# Mutating a helical minibinder against a flavobacterial β-barrel

How can one small protein satisfy a surface that is both oily and charged? The target, an outer membrane β-barrel domain-containing protein from Flavobacteriia, presents leucines, valines and phenylalanines alongside loops rich in aspartate. Nonpolar groups tend to gain from being covered, whereas charged groups pay for losing their water unless they find a polar partner.

Target sequence: MKKLVAIAVVALGSIGFAQAQEIDFGVQAGYNIANLQGDDVDDVDARNGINVGITVEYEFGPSFGLQVGAIYSQQGAEGIFLGQQSELKLDYINVPVLAKFYLGGSGFSIDAGPQIGFVVNDEVEIVEGPFSGTTSDIDAEGIDLSVGGGLTYKFREGTTLEGVSFGARYMVGVTNIYEDDSTLDDDITNQVFSFNLGYKF

Starting sequence of the 74-residue minibinder: GPEEEAARRKRRRRRKIREMFLFHILKKVFKDMAKKLEEGGGHVSDEDLANFMDLMRRARVFAARMAREAAADQ

Predicted structure:
């Protein structure tokens, strides 16, 4: 765990707190469609997973805000290799730091920005057949850096679903998640599309 | 040109992902077989041996295919 990253997250949160007109605390839960960045690879499919965590949203005005979160996220990929149904499990605690652009009282917002992920599980599992149930750690890189964005709708105040939001987000890794002894220097990166529900207190 | 280099990078990345899966699947299977041998005092069932040998056959075929693909990318 990099102490500098933790300090940066605290500093950014502190700056947002001092500058915000309104601060919203919330929780998030969502559904991930995770893949490894690369075009059509016949043997590799998306891994379905969940994300869950907490968020803080700082509103600096009617058009702009900042969201920071701490989100447990199940990522990776799956596929069939040597006839074995296999799953790459790459689970992270993600810290997104997203600019939010509110769209004129419509309830919609666009969010975009970086995200830092910290590996909490990294293994390959054979999920069916005579070799199922055992796992092999892969020693993935401890830090995953990504960028991306999404679209969110928040239900209006005074409605039955006040405080509830839903949206879609697409995050693309920019750092290598797997180092090997190969002479190939191309990075393997995460790619995650998610559908998320949020609730702000 | 740039399009040919992008296609070459894509093939290299795909090969790296396949090698990652192959290496870790084989590591898992060898660990599993070693555990069975230890628990069985040096003996494994005919079924376990057959499953292992089938996987090794699949690995040989797959490795030969990957070597041909890598040579074609030269």

All structures and binding changes described here were predicted by a computational model, and none was observed experimentally. In each round, a script introduced mutations into the template, meaning the best design so far, and the variant was ranked against that template.

Round 1. Lys16Ser replaced a long, positively charged side chain in the binder's first helix with a short, neutral one. The template had no reliable placement on the target, so the lysine's partners were unknown. The predicted verdict was that the mutation destabilized binding. The variant could not be placed reliably either. Losing a positive charge might matter against an acidic target, but no contact confirmed this.

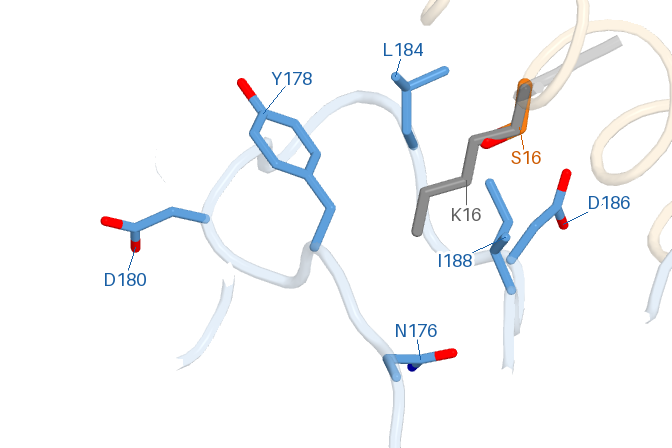
Lys16Ser is shown with the old side chain in gray, the new one in orange, and target residues, including Tyr178, Asp186 and Ile188, in blue. Dashes in these pictures mark polar contacts in a single prediction; the discussion ignores those that don't recur across predictions.

Round 2. Ile25Val shortened a branched, nonpolar side chain in the first helix, whose contacts were uncertain. For this binder, the mutation was predicted to be binding-neutral, and the template was kept. The pose remained unresolved, so the result said little about the space around this position.

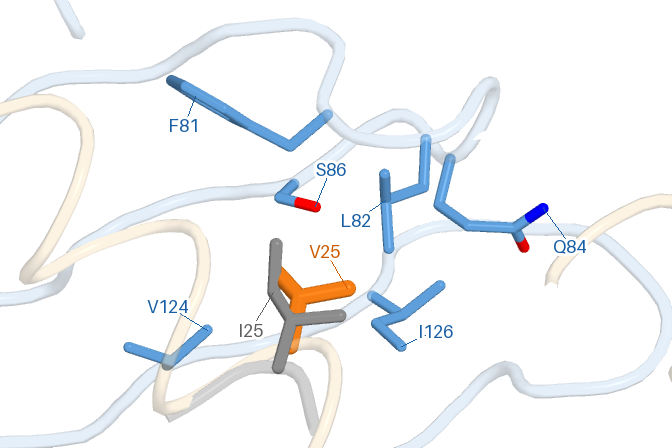
Ile25Val is shown with target residues including Phe81, Gln84 and Ser86.

Round 3. Val29Ile added a carbon one turn farther along the same helix, where the valine had no assignable partners. The variant was expected to bind about as well as the template and was not retained. The exchange preserved both branching and nonpolar character, and the binder's placement stayed uncertain.

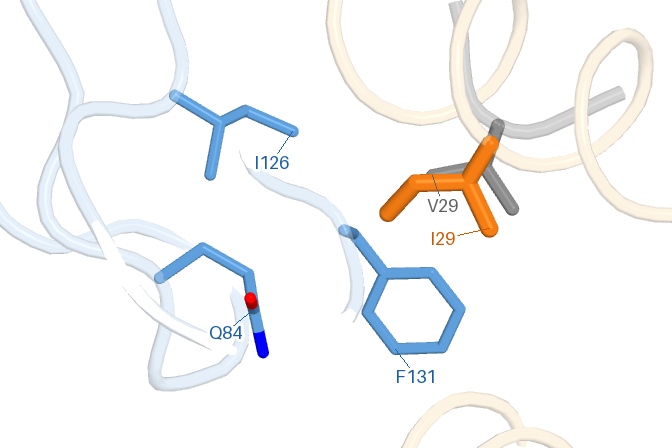
Val29Ile is shown with target residues Gln84, Ile126 and Phe131.

Round 4. Met20Arg put a charged group in place of a flexible, nonpolar side chain of the first helix, again with unknown contacts. The change was computed to destabilize binding, so methionine stayed. No trustworthy pose emerged. If this position became buried on binding, stripping water from arginine could have been costly, though that was only an inference from chemistry.

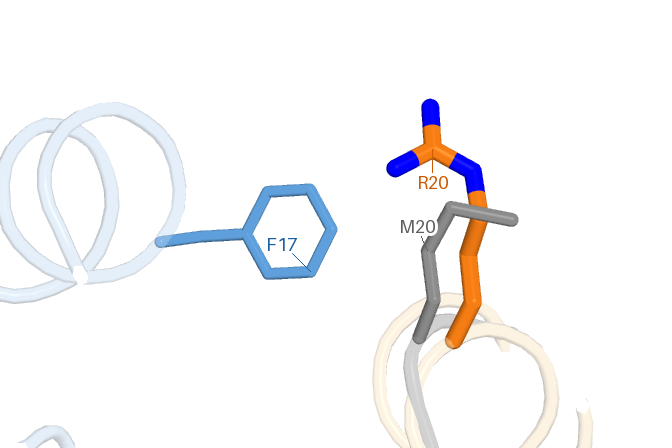
Met20Arg is shown with target residue Phe17, with the old binder superimposed on the new pose.

Round 5. Arg14Tyr/Phe52Glu exchanged a positive charge for an aromatic ring in the first helix, and a ring for a negative charge in the second. Neither original residue had dependable contacts. For this binder, the pair was predicted to hinder binding and was dropped. The variant's pose was also uncertain. Both mutations made the binder less positive, which might suit acidic loops poorly, but their effects could not be separated.

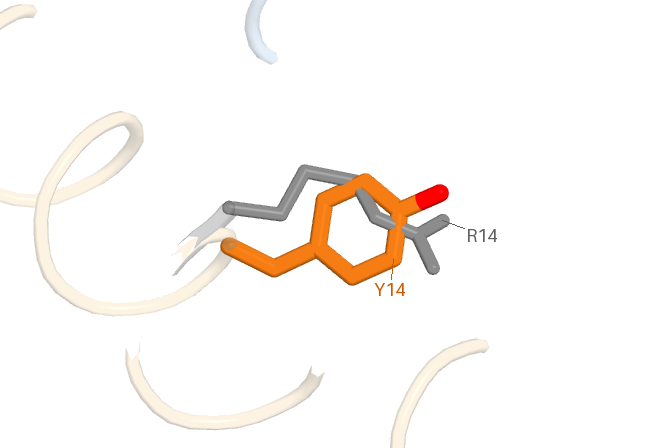
Arg14Tyr is shown with the old binder superimposed on the new pose and no target residue near enough to draw.

Round 6. Arg58Pro placed proline within the second helix, replacing an arginine whose partners could not be identified. The variant was expected to bind less avidly than the template and was set aside. There was no credible pose to inspect. Proline lacks the backbone hydrogen that a helix uses for hydrogen bonding, so helix distortion was a plausible cause, as was the lost charge.

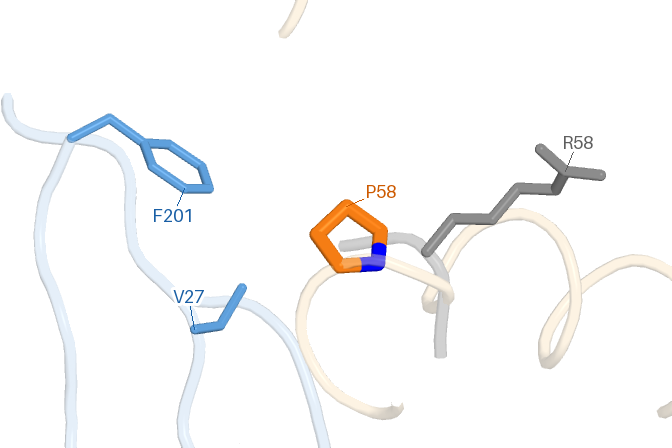
Arg58Pro is shown with target residues Val27 and Phe201, with the old binder superimposed on the new pose.

Round 7. Asp32His replaced an acidic side chain of the first helix, with undetermined contacts, by a mostly neutral ring. The computed verdict was neutral for binding, and aspartate stayed. The binder still had no settled placement. Removing a negative charge was apparently not enough by itself, even against an acidic target.

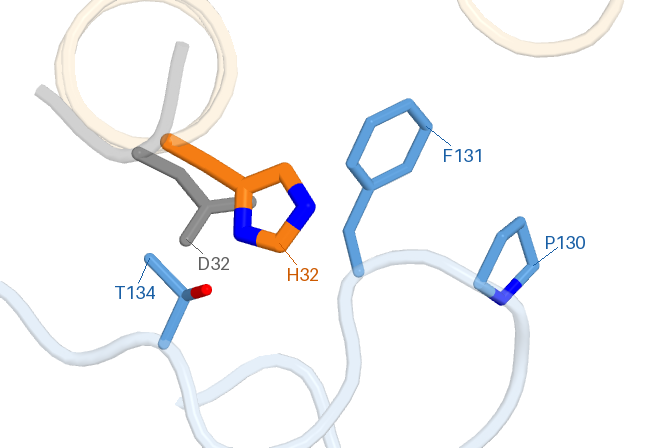
Asp32His is shown with target residues Pro130, Phe131 and Thr134.

Round 8. Lys28Ala cut a long, charged side chain in the first helix down to a methyl group. The lysine's contacts were unknown. For this binder, the mutation was predicted to help binding greatly, and the variant became the template. The complex now had a confident pose, with Ala28 resting against Thr134 and Thr135 on a target strand. The likely explanation was that a small side chain let the helix approach the strand closely, where lysine would have been crowded or deprived of water. Alanine's preference for helices may also have contributed.

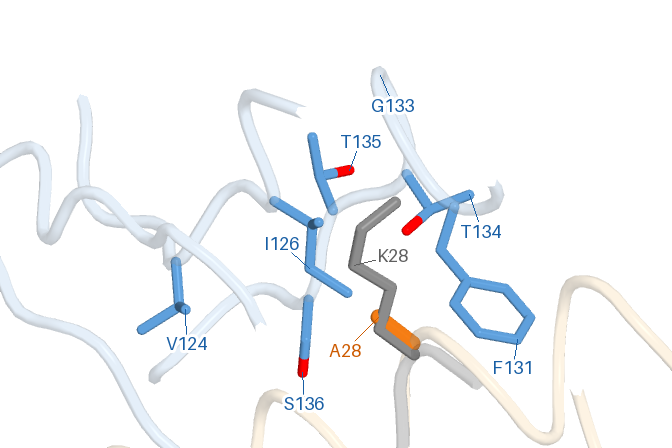
Lys28Ala is shown with target residues including Ile126, Thr134 and Thr135.

Round 9. Leu55Arg introduced a charge in the second helix, where the leucine lay against target residues Leu82 and Gln84. The variant was expected to bind far less avidly than the template and was rejected. It could no longer be placed reliably, so arginine's contacts were unknown. A long, charged side chain probably fitted poorly where a nonpolar one had covered the target's Leu82.

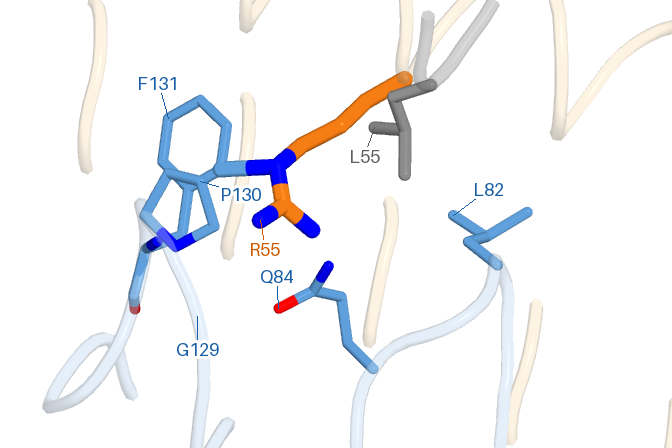
Leu55Arg is shown with target residues including Leu82, Gln84 and Phe131.

Round 10. Ile17Val trimmed a side chain of the first helix that touched Leu36 and Ile188 in the target's loops. The predicted effect on binding was neutral, and isoleucine was kept. Valine reached the same partners, suggesting that either branched, nonpolar side chain could cover this patch.

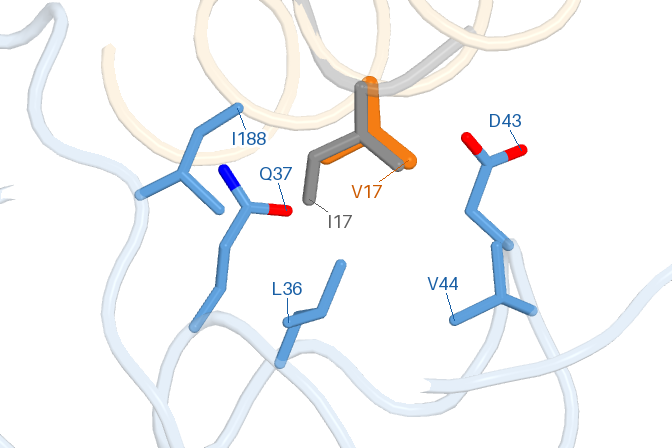
Ile17Val is shown with target residues including Leu36 and Ile188.

Round 11. Phe21Tyr/Asn51Gln added a hydroxyl to a ring in the first helix and lengthened an amide in the second. Phe21 had contacted the target's Glu78, Phe81, Ser86 and Leu88, while Asn51 lay against its Pro130 and Phe131. For this binder, the pair was predicted to hinder binding and was not kept. Gln51 retained its partners, whereas Tyr21 kept target Phe81 and Leu88, gained Val44, and lost Glu78 and Ser86. The binder's Ile25 also moved from target Phe81, Gln84 and Ser86 to Val124 and Ile126, and binder Asp32 gained target Phe131. The hydroxyl may have shifted the helix into a poorer fit, but neither mutation was tested alone.

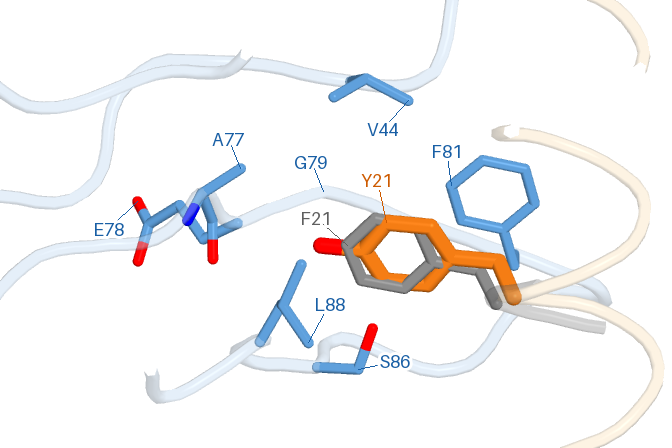
Phe21Tyr is shown with target residues including Val44, Glu78, Phe81 and Leu88.

Round 12. Arg13Ile put a nonpolar side chain in the first helix where arginine had donated a hydrogen bond to the backbone of target Asp187. The variant was expected to bind about as well as the template, which stayed unchanged. Isoleucine gave up that bond and leaned against target Asp186. The bond may have been worth little in competition with water, or the new contact may have offset its loss.

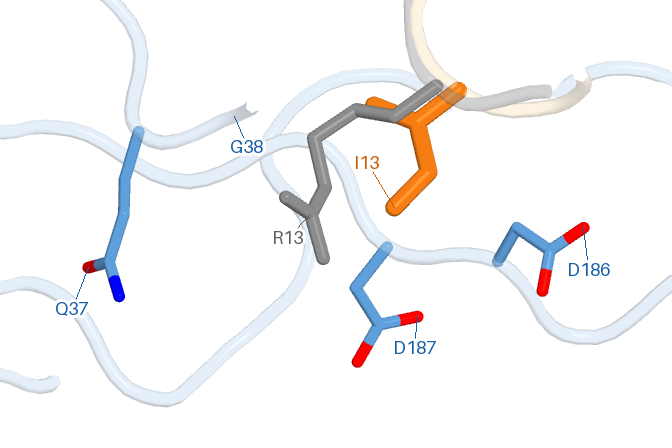
Arg13Ile is shown with target residues including Gln37, Asp186 and Asp187.

Round 13. Glu19Phe replaced an acid with an aromatic ring at a position in the first helix that had no persistent target contact. The modelled verdict was neutral for binding, and glutamate remained. Phenylalanine found no steady partner either, although a salt bridge appeared between binder Arg18 and target Asp43. The added nonpolar surface presumably offered little because it did not engage the target.

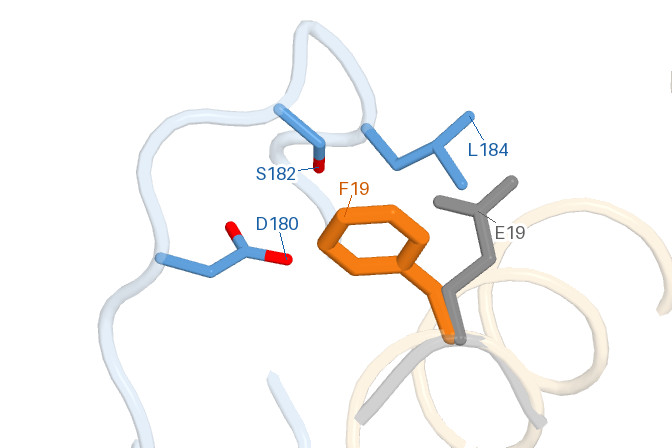
Glu19Phe is shown with target residues Asp180, Ser182 and Leu184.

Round 14. Arg14Gln/Leu55Val put a neutral amide in the first helix and a smaller nonpolar side chain in the second. Arg14 had touched target Val41, and Leu55 had touched target Leu82 and Gln84. For this binder, the pair was predicted to help binding, and both mutations joined Ala28 in the template. The earlier partners were retained, while Gln14 added a hydrogen bond to the backbone of target Asp40 and Val55 reached target Phe131. The binder's Phe21 also gained target Val44, Ala77 and Gly79 while losing Ser86. The hydrogen bond, a closer seating of the helices, or both could have been responsible, so neither mutation could be credited alone.

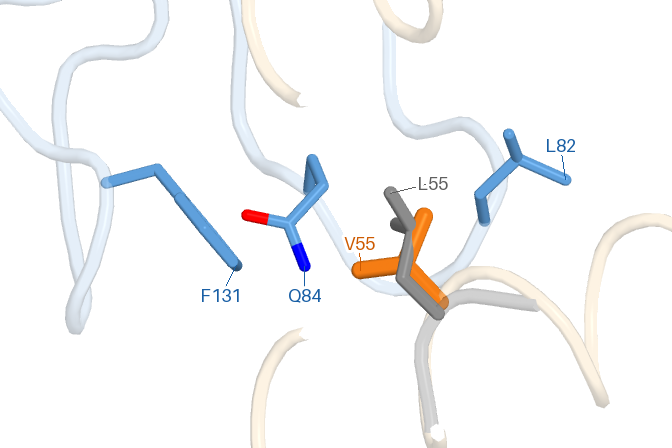
Leu55Val is shown with target residues Leu82, Gln84 and Phe131.

Round 15. Phe23Lys exchanged a ring for a positive charge in the first helix, where phenylalanine had made no lasting target contact. The variant was expected to bind about as well as the template and was not carried forward. Lys23 only grazed target Tyr178. Elsewhere, binder Lys10 gained a salt bridge with target Asp40, and binder Lys27 lost contact with target Ser136. Tolerance of such different side chains suggested a position at the margin of the interface.

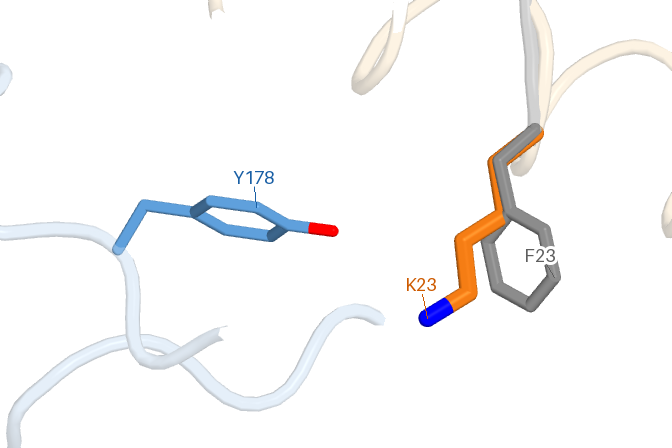
Phe23Lys is shown with target residue Tyr178.

Round 16. Leu22Val shortened a side chain of the first helix that rested on target Leu82. The change was computed to stabilize binding, and the variant became the template. Val22 contacted target Phe81 as well as Leu82, while binder Lys27 lost its contact with target Ser136. Since the smaller residue gained a partner, its compact shape probably fitted this nonpolar ridge more closely.

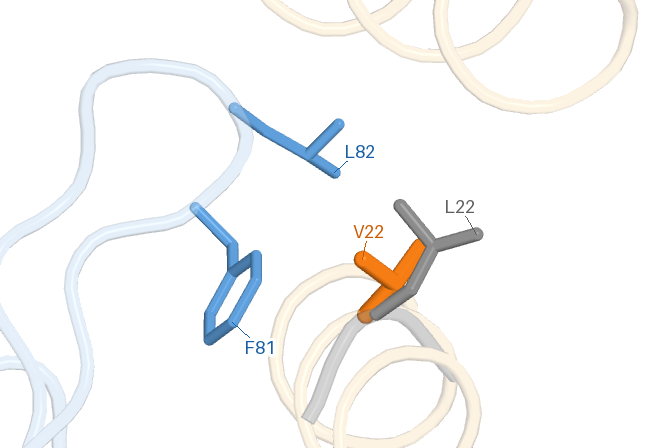
Leu22Val is shown with target residues Phe81 and Leu82.

The best design overall carried Arg14Gln/Leu22Val/Lys28Ala/Leu55Val. It ranked far above the starting design in predicted binding, and its interface was modelled with confidence.

Final sequence: GPEEEAARRKRRRQRKIREMFVFHILKAVFKDMAKKLEEGGGHVSDEDLANFMDVMRRARVFAARMAREAAADQ

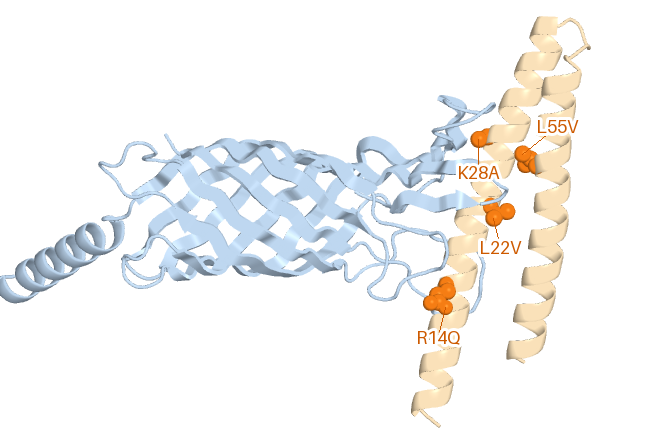
The whole final complex is shown with the target in pale blue, the binder in pale orange, and the side chains that differ from the start as orange spheres.

Against this target, the predictions favored a binder whose first helix supplied most of the interface through a closely fitted, largely nonpolar face. Binder Ile17 covered target Leu36 and Ile188, and valine served about equally there. Binder Phe21, Val22 and Ile25 gathered around target Phe81, while Ala28 met target Ile126, Thr134 and Thr135. The clearest preferences, each isolated by a single mutation, were alanine over lysine at position 28 and valine over leucine at position 22. On the second helix, position 55 favored a nonpolar side chain, with valine spanning target Leu82 and Phe131.

Polar contacts completed the modelled interface. Binder Lys10 and Arg13 formed salt bridges with target Asp39, as binder Arg12 did with target Asp186, although position 13 had tolerated isoleucine. Binder Gln14 and Lys16 hydrogen-bonded to the backbones of target Asp40 and Asp186, respectively. Binder His24, which was never varied, hydrogen-bonded to target Ser136 and Tyr178, and binder Met20 lay against that same tyrosine.

The predictions argued against arginine at binder positions 20 and 55, serine at 16 and proline at 58. They also disfavored Arg14Tyr/Phe52Glu and Phe21Tyr/Asn51Gln, tested only as pairs, and showed no clear benefit from the mutations at peripheral positions 19 and 23. Overall, they favored intact helices with compact, nonpolar side chains where the two proteins came closest, and positive charges or hydrogen-bond donors facing the acidic loops.